The site on this tail tubular protein mixes exposed aromatic rings with amides and charged side chains, spread over helices, strands and loops. A binder has to cover the greasy parts without stranding polar groups that were comfortable in water. Here the binder is a nanobody, numbered straight along its sequence rather than by an antibody scheme. Every structure and binding effect below is computed, and nothing has been measured.

Target: MASQVQIAKLALQHLGDRYDISDLSEATVEAEQVNLIFEDTRDWLLRQHPWNFAKKYATPAELTGSGTTAVPGNWERMYLYPPDALRMGGIINPLGDDQPAIKFEVARNASDERVILCSVEDAEIFYTARITDPTDFDPEFTMAFSYALASKMAMPLTGERSIAGDLMAEARNHINSAWETDSNEGVEESAPDADWIRARTGVVTNVNTFTATNT

Starting nanobody: QVQLQESGGGLVQAGGSLRLSCAASGRTDDIDLMGWFRQAPGKEREFVAAIQWSFGGTKYVDSVKGRFTISRDNSKNTVYLEMNSLKPEDTAVYYCGAMYNNWWYYNRANAYHYWGQGTQVTVSS

Here is the predicted structure of the unmutated complex.
Amino acid sequence: MASQVQIAKLALQHLGDRYDISDLSEATVEAEQVNLIFEDTRDWLLRQHPWNFAKKYATPAELTGSGTTAVPGNWERMYLYPPDALRMGGIINPLGDDQPAIKFEVARNASDERVILCSVEDAEIFYTARITDPTDFDPEFTMAFSYALASKMAMPLTGERSIAGDLMAEARNHINSAWETDSNEGVEESAPDADWIRARTGVVTNVNTFTATNT
Amino acid sequence: QVQLQESGGGLVQAGGSLRLSCAASGRTDDIDLMGWFRQAPGKEREFVAAIQWSFGGTKYVDSVKGRFTISRDNSKNTVYLEMNSLKPEDTAVYYCGAMYNNWWYYNRANAYHYWGQGTQVTVSS
């Protein structure tokens, strides 16, 4: 079972045998460096790959008609962006998996809340969740995470910038291995036929001049 | 807006090799994944290979594993498909696709947001 201190020890071990900690509260340079970057590195890595262990479904709270803000643009409904969401995936089409992808937009409302804008009643979404308990981490994530941490600590602890590059390459190797494993464990479902819109870069329209078959 | 242009198709004898290219232009910063699909006449488009944009992870359909290699040149915003030991059943129009979000569905054509016009690959006996 991974723990935060065990992940930190693995990361330090990647830098060399002389780097170690016993406790994250100790007054050492090693503990200080780990504590500085641990949570940000975890969340960054969670955003780099669609980890199955971090995939979460939710029915977010609807904010339409709450009296707090108007629904922007031509959207019909507004939902609260889940507080634990690191990256939006999509909205489940209530008419079935063989339907086109649901259009949506992620934005901030006048109350500075992150919201999901769409036209679906009782929207169900999926997304990459922030997973903070190391016992919930996939083993390949734990290994990739230990290398990513080591990469970010390499300069402050060793003074050698070139080691940082090698360590990040090892993190990449574990992410690639995880992608092989996650695909084998996942349920292969029909994706909705794509006429769906990606947030932030505006509308993504699938200009489909041919018929696609899901496997 | 992303625009994709395939090239490198052609006629080749069985056992031969081809290298397909897919050049991406426009607003490419948000691409999460690129893939190759193929469509034989009278058949539906099938997944061939995909590559993650940031970390370079790859996926292949079983029928091409060991024969095809997908790769990316970051400096040229270009994805390649090296096709070796080609068989007549590899004959198809090959399409390049690009995807934001929804990485879980890398092998499903309707999850891809942008497509090229396709390039013909013909493998003769």

Each mutant is built on the template, meaning the best design so far, and compared with it. Replacements always refer to the binder.

The first mutant is Y100F/N102M/N107H/N110M, all in CDR3. Asn102 lies against the target's Phe126 and Asn110 hydrogen-bonds to its Asp193, while Tyr100 and Asn107 contribute little. If these replacements are made, binding is predicted to be poorer. No reliable pose emerges, so the cause is unclear, though methionine cannot reproduce that hydrogen bond.

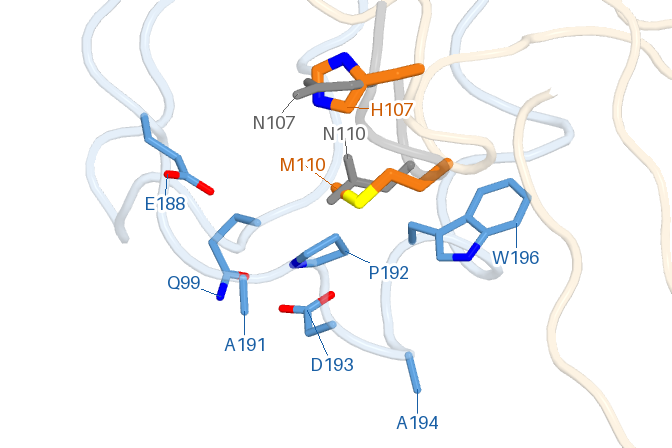
N110M and N107H near target Gln99, Glu188 and Asp193, with old side chains gray, new ones orange and target residues blue. In every panel, a dashed line is a polar contact in that particular model; the text goes by what most predictions agree on, which may be fewer bonds.

T58F/N101M/W103L/N110V alters Trp103, which covers the target's Gln48, His49, Pro50 and Arg87, along with Asn110 and two marginal contacts. This set is expected to lower affinity. The complex cannot be modelled with confidence, and losing the broad indole surface is only one possible explanation.

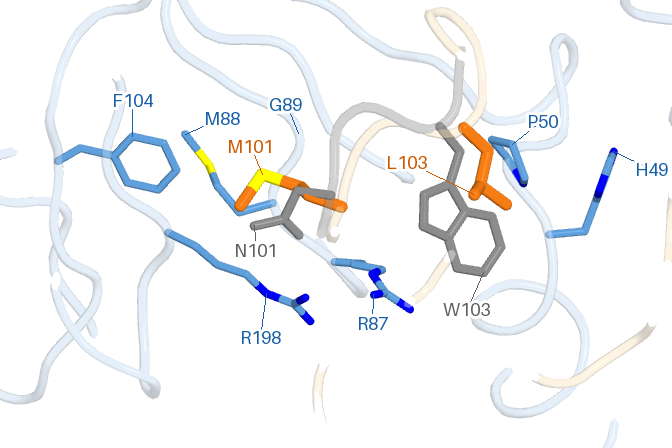
N101M and W103L laid onto the template's pose, near target His49, Pro50, Arg87 and Gly89.

Q52G/F55L/W104Q/R108K reaches both CDR2 and CDR3. Gln52 hydrogen-bonds to target His49, and Phe55 sits among target Trp44, Gln48, Arg172 and Ile175. Trp104 packs against the target's Pro50, Lys55 and Phe126 and hydrogen-bonds to its Asn52 and Pro50 backbone, while Arg108 is peripheral. Bottom line: poorer predicted binding. There is no dependable pose, plausibly because three well-connected side chains change together.

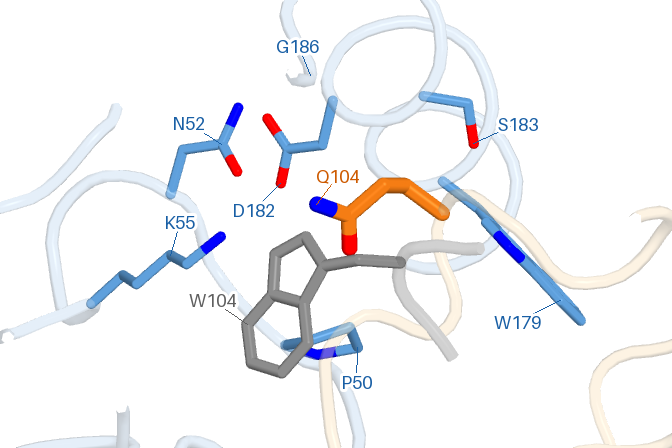
W104Q beside target Pro50, Asn52 and Lys55.

Y100F/Y105E changes the unengaged Tyr100 and also Tyr105, which leans on target Phe126. In the calculation, the pair appears to be neutral. The pose shifts, Phe100 still has no steady partner, and Glu105 only grazes Phe126, suggesting that a ring at 105 is dispensable.

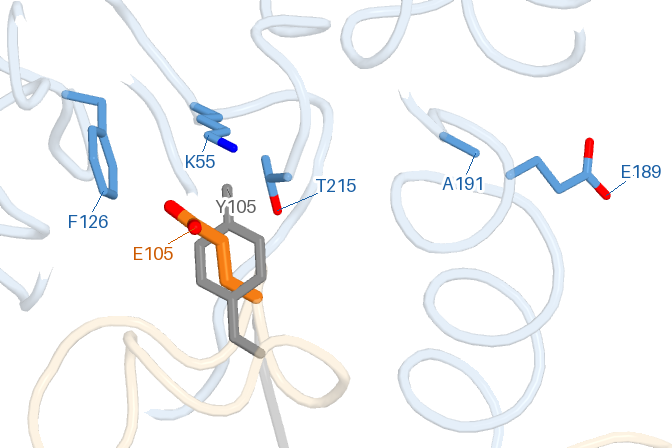
Y105E near target Lys55, Phe126 and Glu189.

S54R/N110F replaces a serine that brushes target Gln48 and the asparagine bonded to target Asp193. With these, the binder is predicted to bind about as before. In a shifted pose, Phe110 meets target Asp97 and makes a backbone hydrogen bond with target Ala101, and the binder's Phe55 backbone bonds to target Asn176. Arg54, however, approaches the target's positive Arg87, so gains and repulsion may cancel.

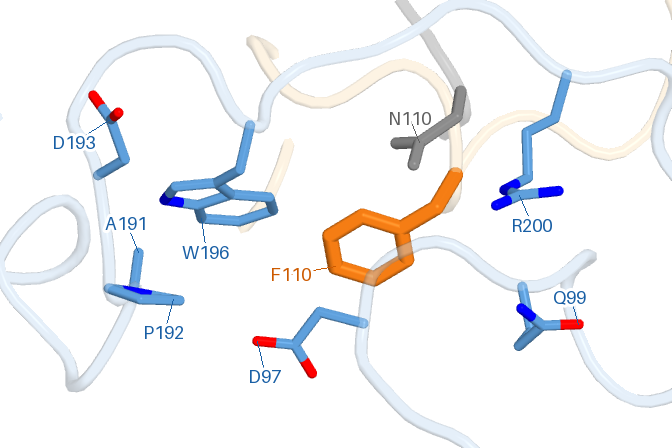
N110F near target Asp97, Gln99 and Asp193.

F55Y/N102D involves the ring lodged by target Trp44 and Ile175 and the amide on target Phe126. If both are changed, the modelled binding is weaker. No trustworthy pose results. Burying either a new hydroxyl or a carboxylate could be costly, but the two cannot be separated here.

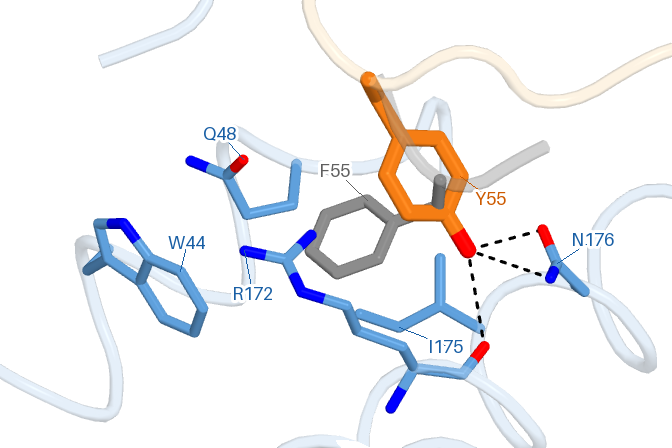
F55Y among target Trp44, Gln48, Arg172 and Ile175.

R27S/T58R/N101W/R108T changes one residue with no steady contact and three that skim the target near its Trp179, Gly89 and Glu188, respectively. It is expected to leave affinity intact. As the pose shifts, Trp101 reaches target Gly89, Phe104 and Ala199, and the backbones of Arg58 and Phe55 bond to target Glu180 and Asn176. Ser27 and Thr108 find no steady partners. Extra contact evidently need not bring a predicted gain.

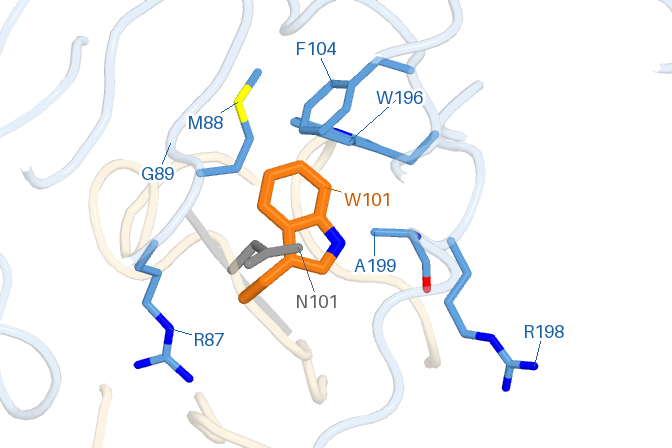
N101W near target Gly89, Phe104 and Ala199.

F55L/K59I/N102L/W103T changes Phe55 by target Trp44, Lys59 on target Trp179, Asn102 on target Phe126, and Trp103 over the target's Gln48 to Pro50 stretch and Arg87. Bottom line: improved predicted binding, and this becomes the template. The binder resettles, with Leu102 taking over target His49, Pro50 and Arg87 while Thr103 makes only light contact. Ile59 packs against target Trp179 and Glu180. Leu55 keeps target Trp44 and Gln48, and the backbones of Leu55 and Thr58 bond to target Arg172 and Asn176, respectively. Compact aliphatic groups may let the loops sit closer, although no single replacement can take the credit.

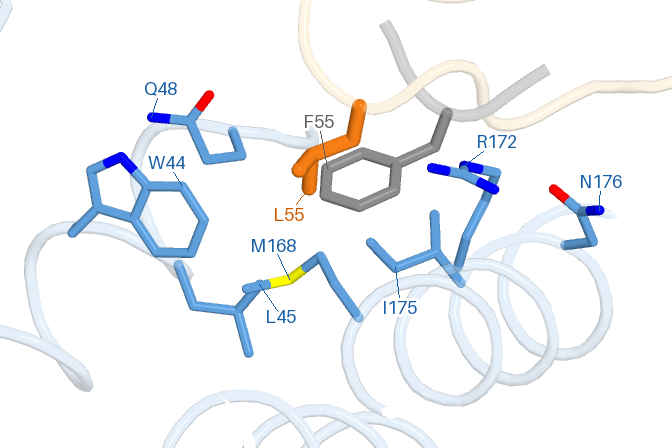
F55L among target Trp44, Gln48, Arg172 and Asn176.

In S54W/Y106I, the outgoing serine now hydrogen-bonds to target Gln48, and the tyrosine covers target Trp179 and Ser183, hydrogen-bonding to the latter. By the prediction, this pair appears to compromise binding. Trp54 finds no steady partner, Ile106 keeps only Trp179, and the shifted pose loses the bond from Gln52 to target His49. Those polar losses probably outweigh some extra packing by Trp104.

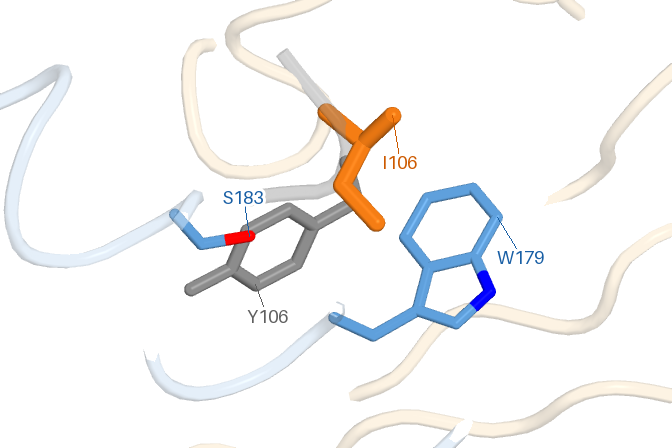
Y106I beside target Trp179 and Ser183.

N101D/A111Y replaces an asparagine bonded to the backbone of target Gly89 and an alanine with no steady contact. With this pair, the binder is predicted to bind more avidly, and both are carried forward. In the adjusted pose, Tyr111 rests on target Ala101, while Asp101 just brushes target Phe104. The new ring surface may help, but the contacts explain the gain poorly: Tyr105 loses a hydrogen bond to target Lys55, and the binder's Asp62 nears the like-charged target Glu180.

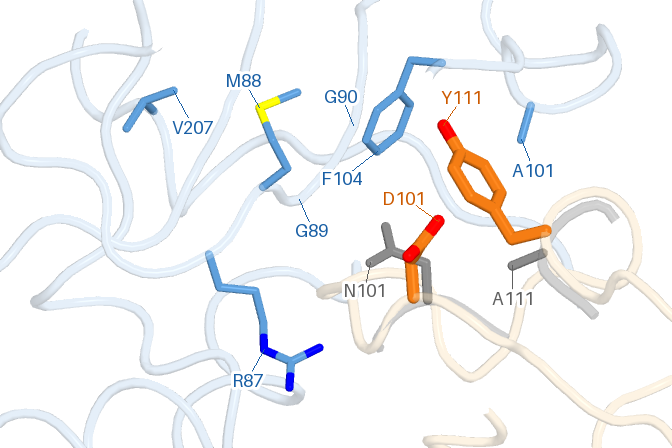
N101D and A111Y near target Gly89, Ala101 and Phe104.

S54N/L55P/N107E/Y111F changes Ser54 on target Gln48, Leu55 by target Trp44 and Arg172, the free Asn107, and Tyr111 on target Ala101. If these are made, the computed binding is much poorer. No credible pose is found. Proline is a reasonable suspect, since it lacks a backbone NH and constrains a loop whose main chain bonds to the target.

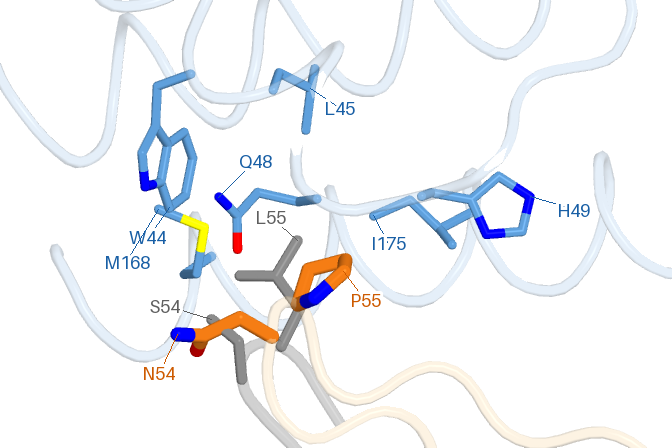
L55P and S54N laid onto the template's pose, near target Trp44, Gln48 and His49.

L55V/G57V/L102R/Y105L alters Leu55 again, with Gly57 close to target Asn176, Leu102 on target His49 and Pro50, and Tyr105 on target Phe126. It is expected to lower affinity sharply. Without a convincing pose I can only infer that the valines distort CDR2, or that arginine is unwelcome so near target Arg87.

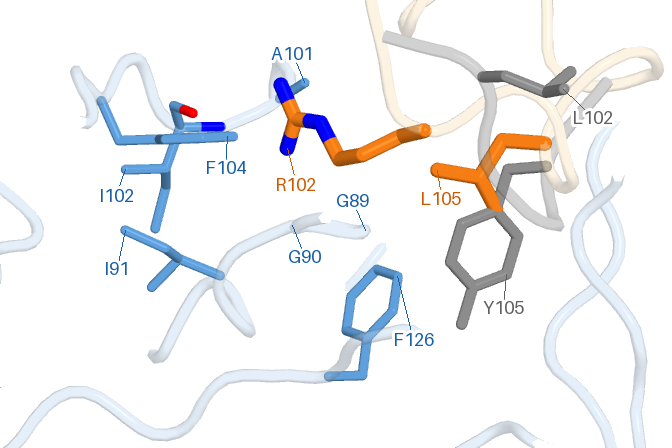
L102R and Y105L laid onto the template's pose, near target Gly89, Phe104 and Phe126.

D32S/W104F changes CDR1's salt bridge to target Arg87 and the tryptophan that now also reaches target Trp51 and Tyr127. Bottom line: far poorer predicted binding, with no secure pose. Serine drops the charge, and phenylalanine is smaller and lacks the indole NH. Either could matter, though both mutants that replace Trp104 fare badly.

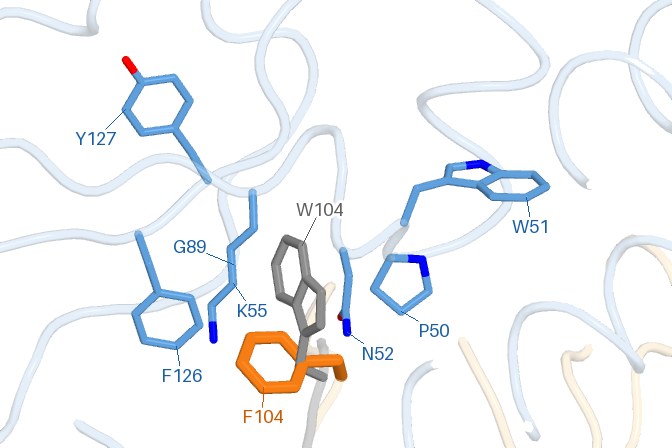
W104F laid onto the template's pose, near target Pro50, Trp51, Asn52 and Phe126.

D32E/L33F/T58I/Y106F involves that same salt bridge, Leu33 and Tyr106 on target Trp179, and Thr58 with its backbone bond to target Asn176. In the model, the set appears to compromise binding severely. The salt bridge and Trp179 packing survive, but the hydrogen bonds to target Ser183 and Asn176 go. The pose shifts, Ser54 releases target Gln48, and Gln52 trades target His49 for other partners. Even conservative-looking replacements can apparently unsettle this polar network.

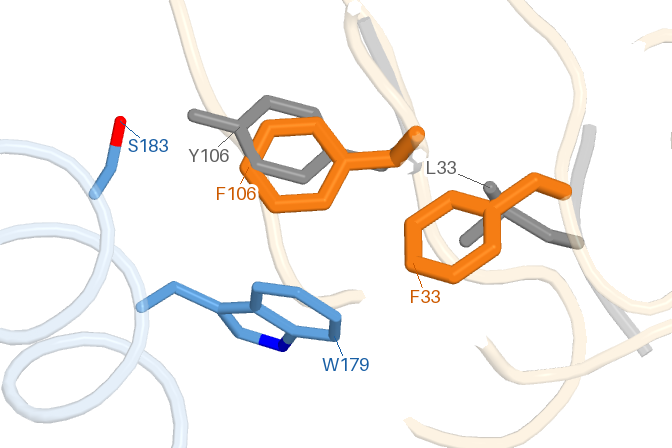
Y106F and L33F beside target Trp179 and Ser183.

G57N/T103W changes the glycine skimming the target helix at Arg172, Asn176 and Trp179, and the threonine now resting on target Gly89. With these, the binder is expected to bind far less avidly. Asn57 bonds to the Arg172 backbone and packs along the helix, but Trp103 only grazes target Pro50, and Gln52 again loses target His49. Added bulk may be pushing the binder into a poorer seat, perhaps because Leu102 now fills the tryptophan's former place.

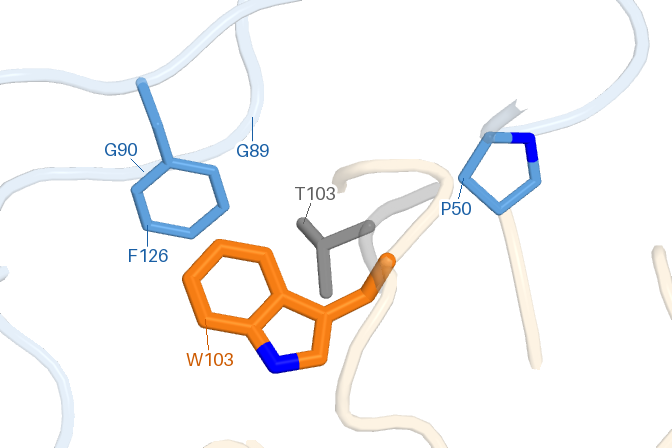
T103W near target Pro50, Gly89 and Phe126.

Q52R/Y105I replaces the glutamine touching target His49 and Trp179 and the tyrosine on target Phe126. If both are made, binding is predicted to be better, and this mutant becomes the template. Arg52 keeps both contacts and adds a hydrogen bond to the backbone of target Gln48, while Ile105 makes only slight contact. As the pose shifts, Leu55 leaves target Trp44 and Gln48 for packing on Arg172 and a backbone bond to Asn176, and the Leu102 backbone bonds to target Arg87. Ser54 loses its hydrogen bond. Arginine's reach and multiple donors probably help, though its effect is not isolated.

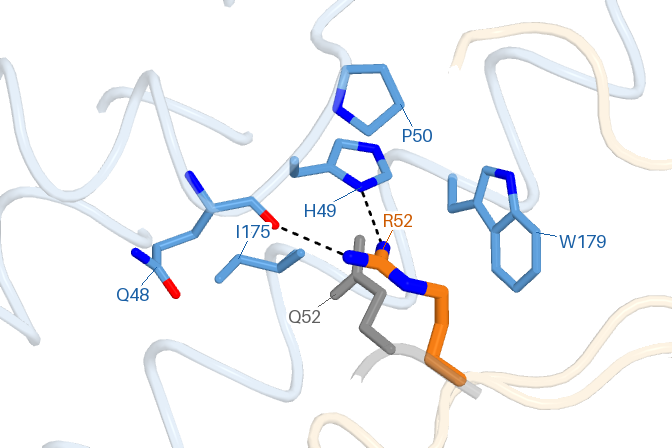
Q52R among target Gln48, His49 and Trp179.

That last template is the best overall, carrying Q52R/F55L/K59I/N101D/N102L/W103T/Y105I/A111Y. It is predicted to bind far better than the starting nanobody, with moderate confidence in the modelled interface.

Final nanobody: QVQLQESGGGLVQAGGSLRLSCAASGRTDDIDLMGWFRQAPGKEREFVAAIRWSLGGTIYVDSVKGRFTISRDNSKNTVYLEMNSLKPEDTAVYYCGAMYDLTWIYNRANYYHYWGQGTQVTVSS

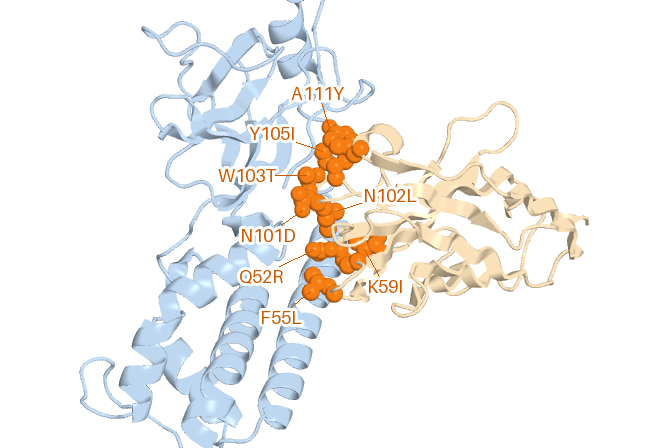
The whole final complex, with the target pale blue, the binder pale orange and side chains that differ from the start as orange spheres.

The predictions favor a hydrophobic collar around the target's Trp179, supplied by binder Leu33, Ile59, Leu102 and Tyr106, with a long hydrogen-bond donor at 52 reaching target Gln48 and His49. They favor tryptophan at 104, spanning the target's Pro50, Trp51, Lys55 and Phe126 to Thr128 while making two hydrogen bonds. Leucine suits 55, small residues suit 57 and 103, and 105 needs no ring. At the edge, binder Tyr111 covers target Ala101, and Arg108 forms a salt bridge with target Asp97. As inferences from combined replacements, the things to avoid are proline at 55, charge at 102, shrinking Trp104, removing the hydroxyl of Tyr106, and bulk that displaces CDR2 from target His49.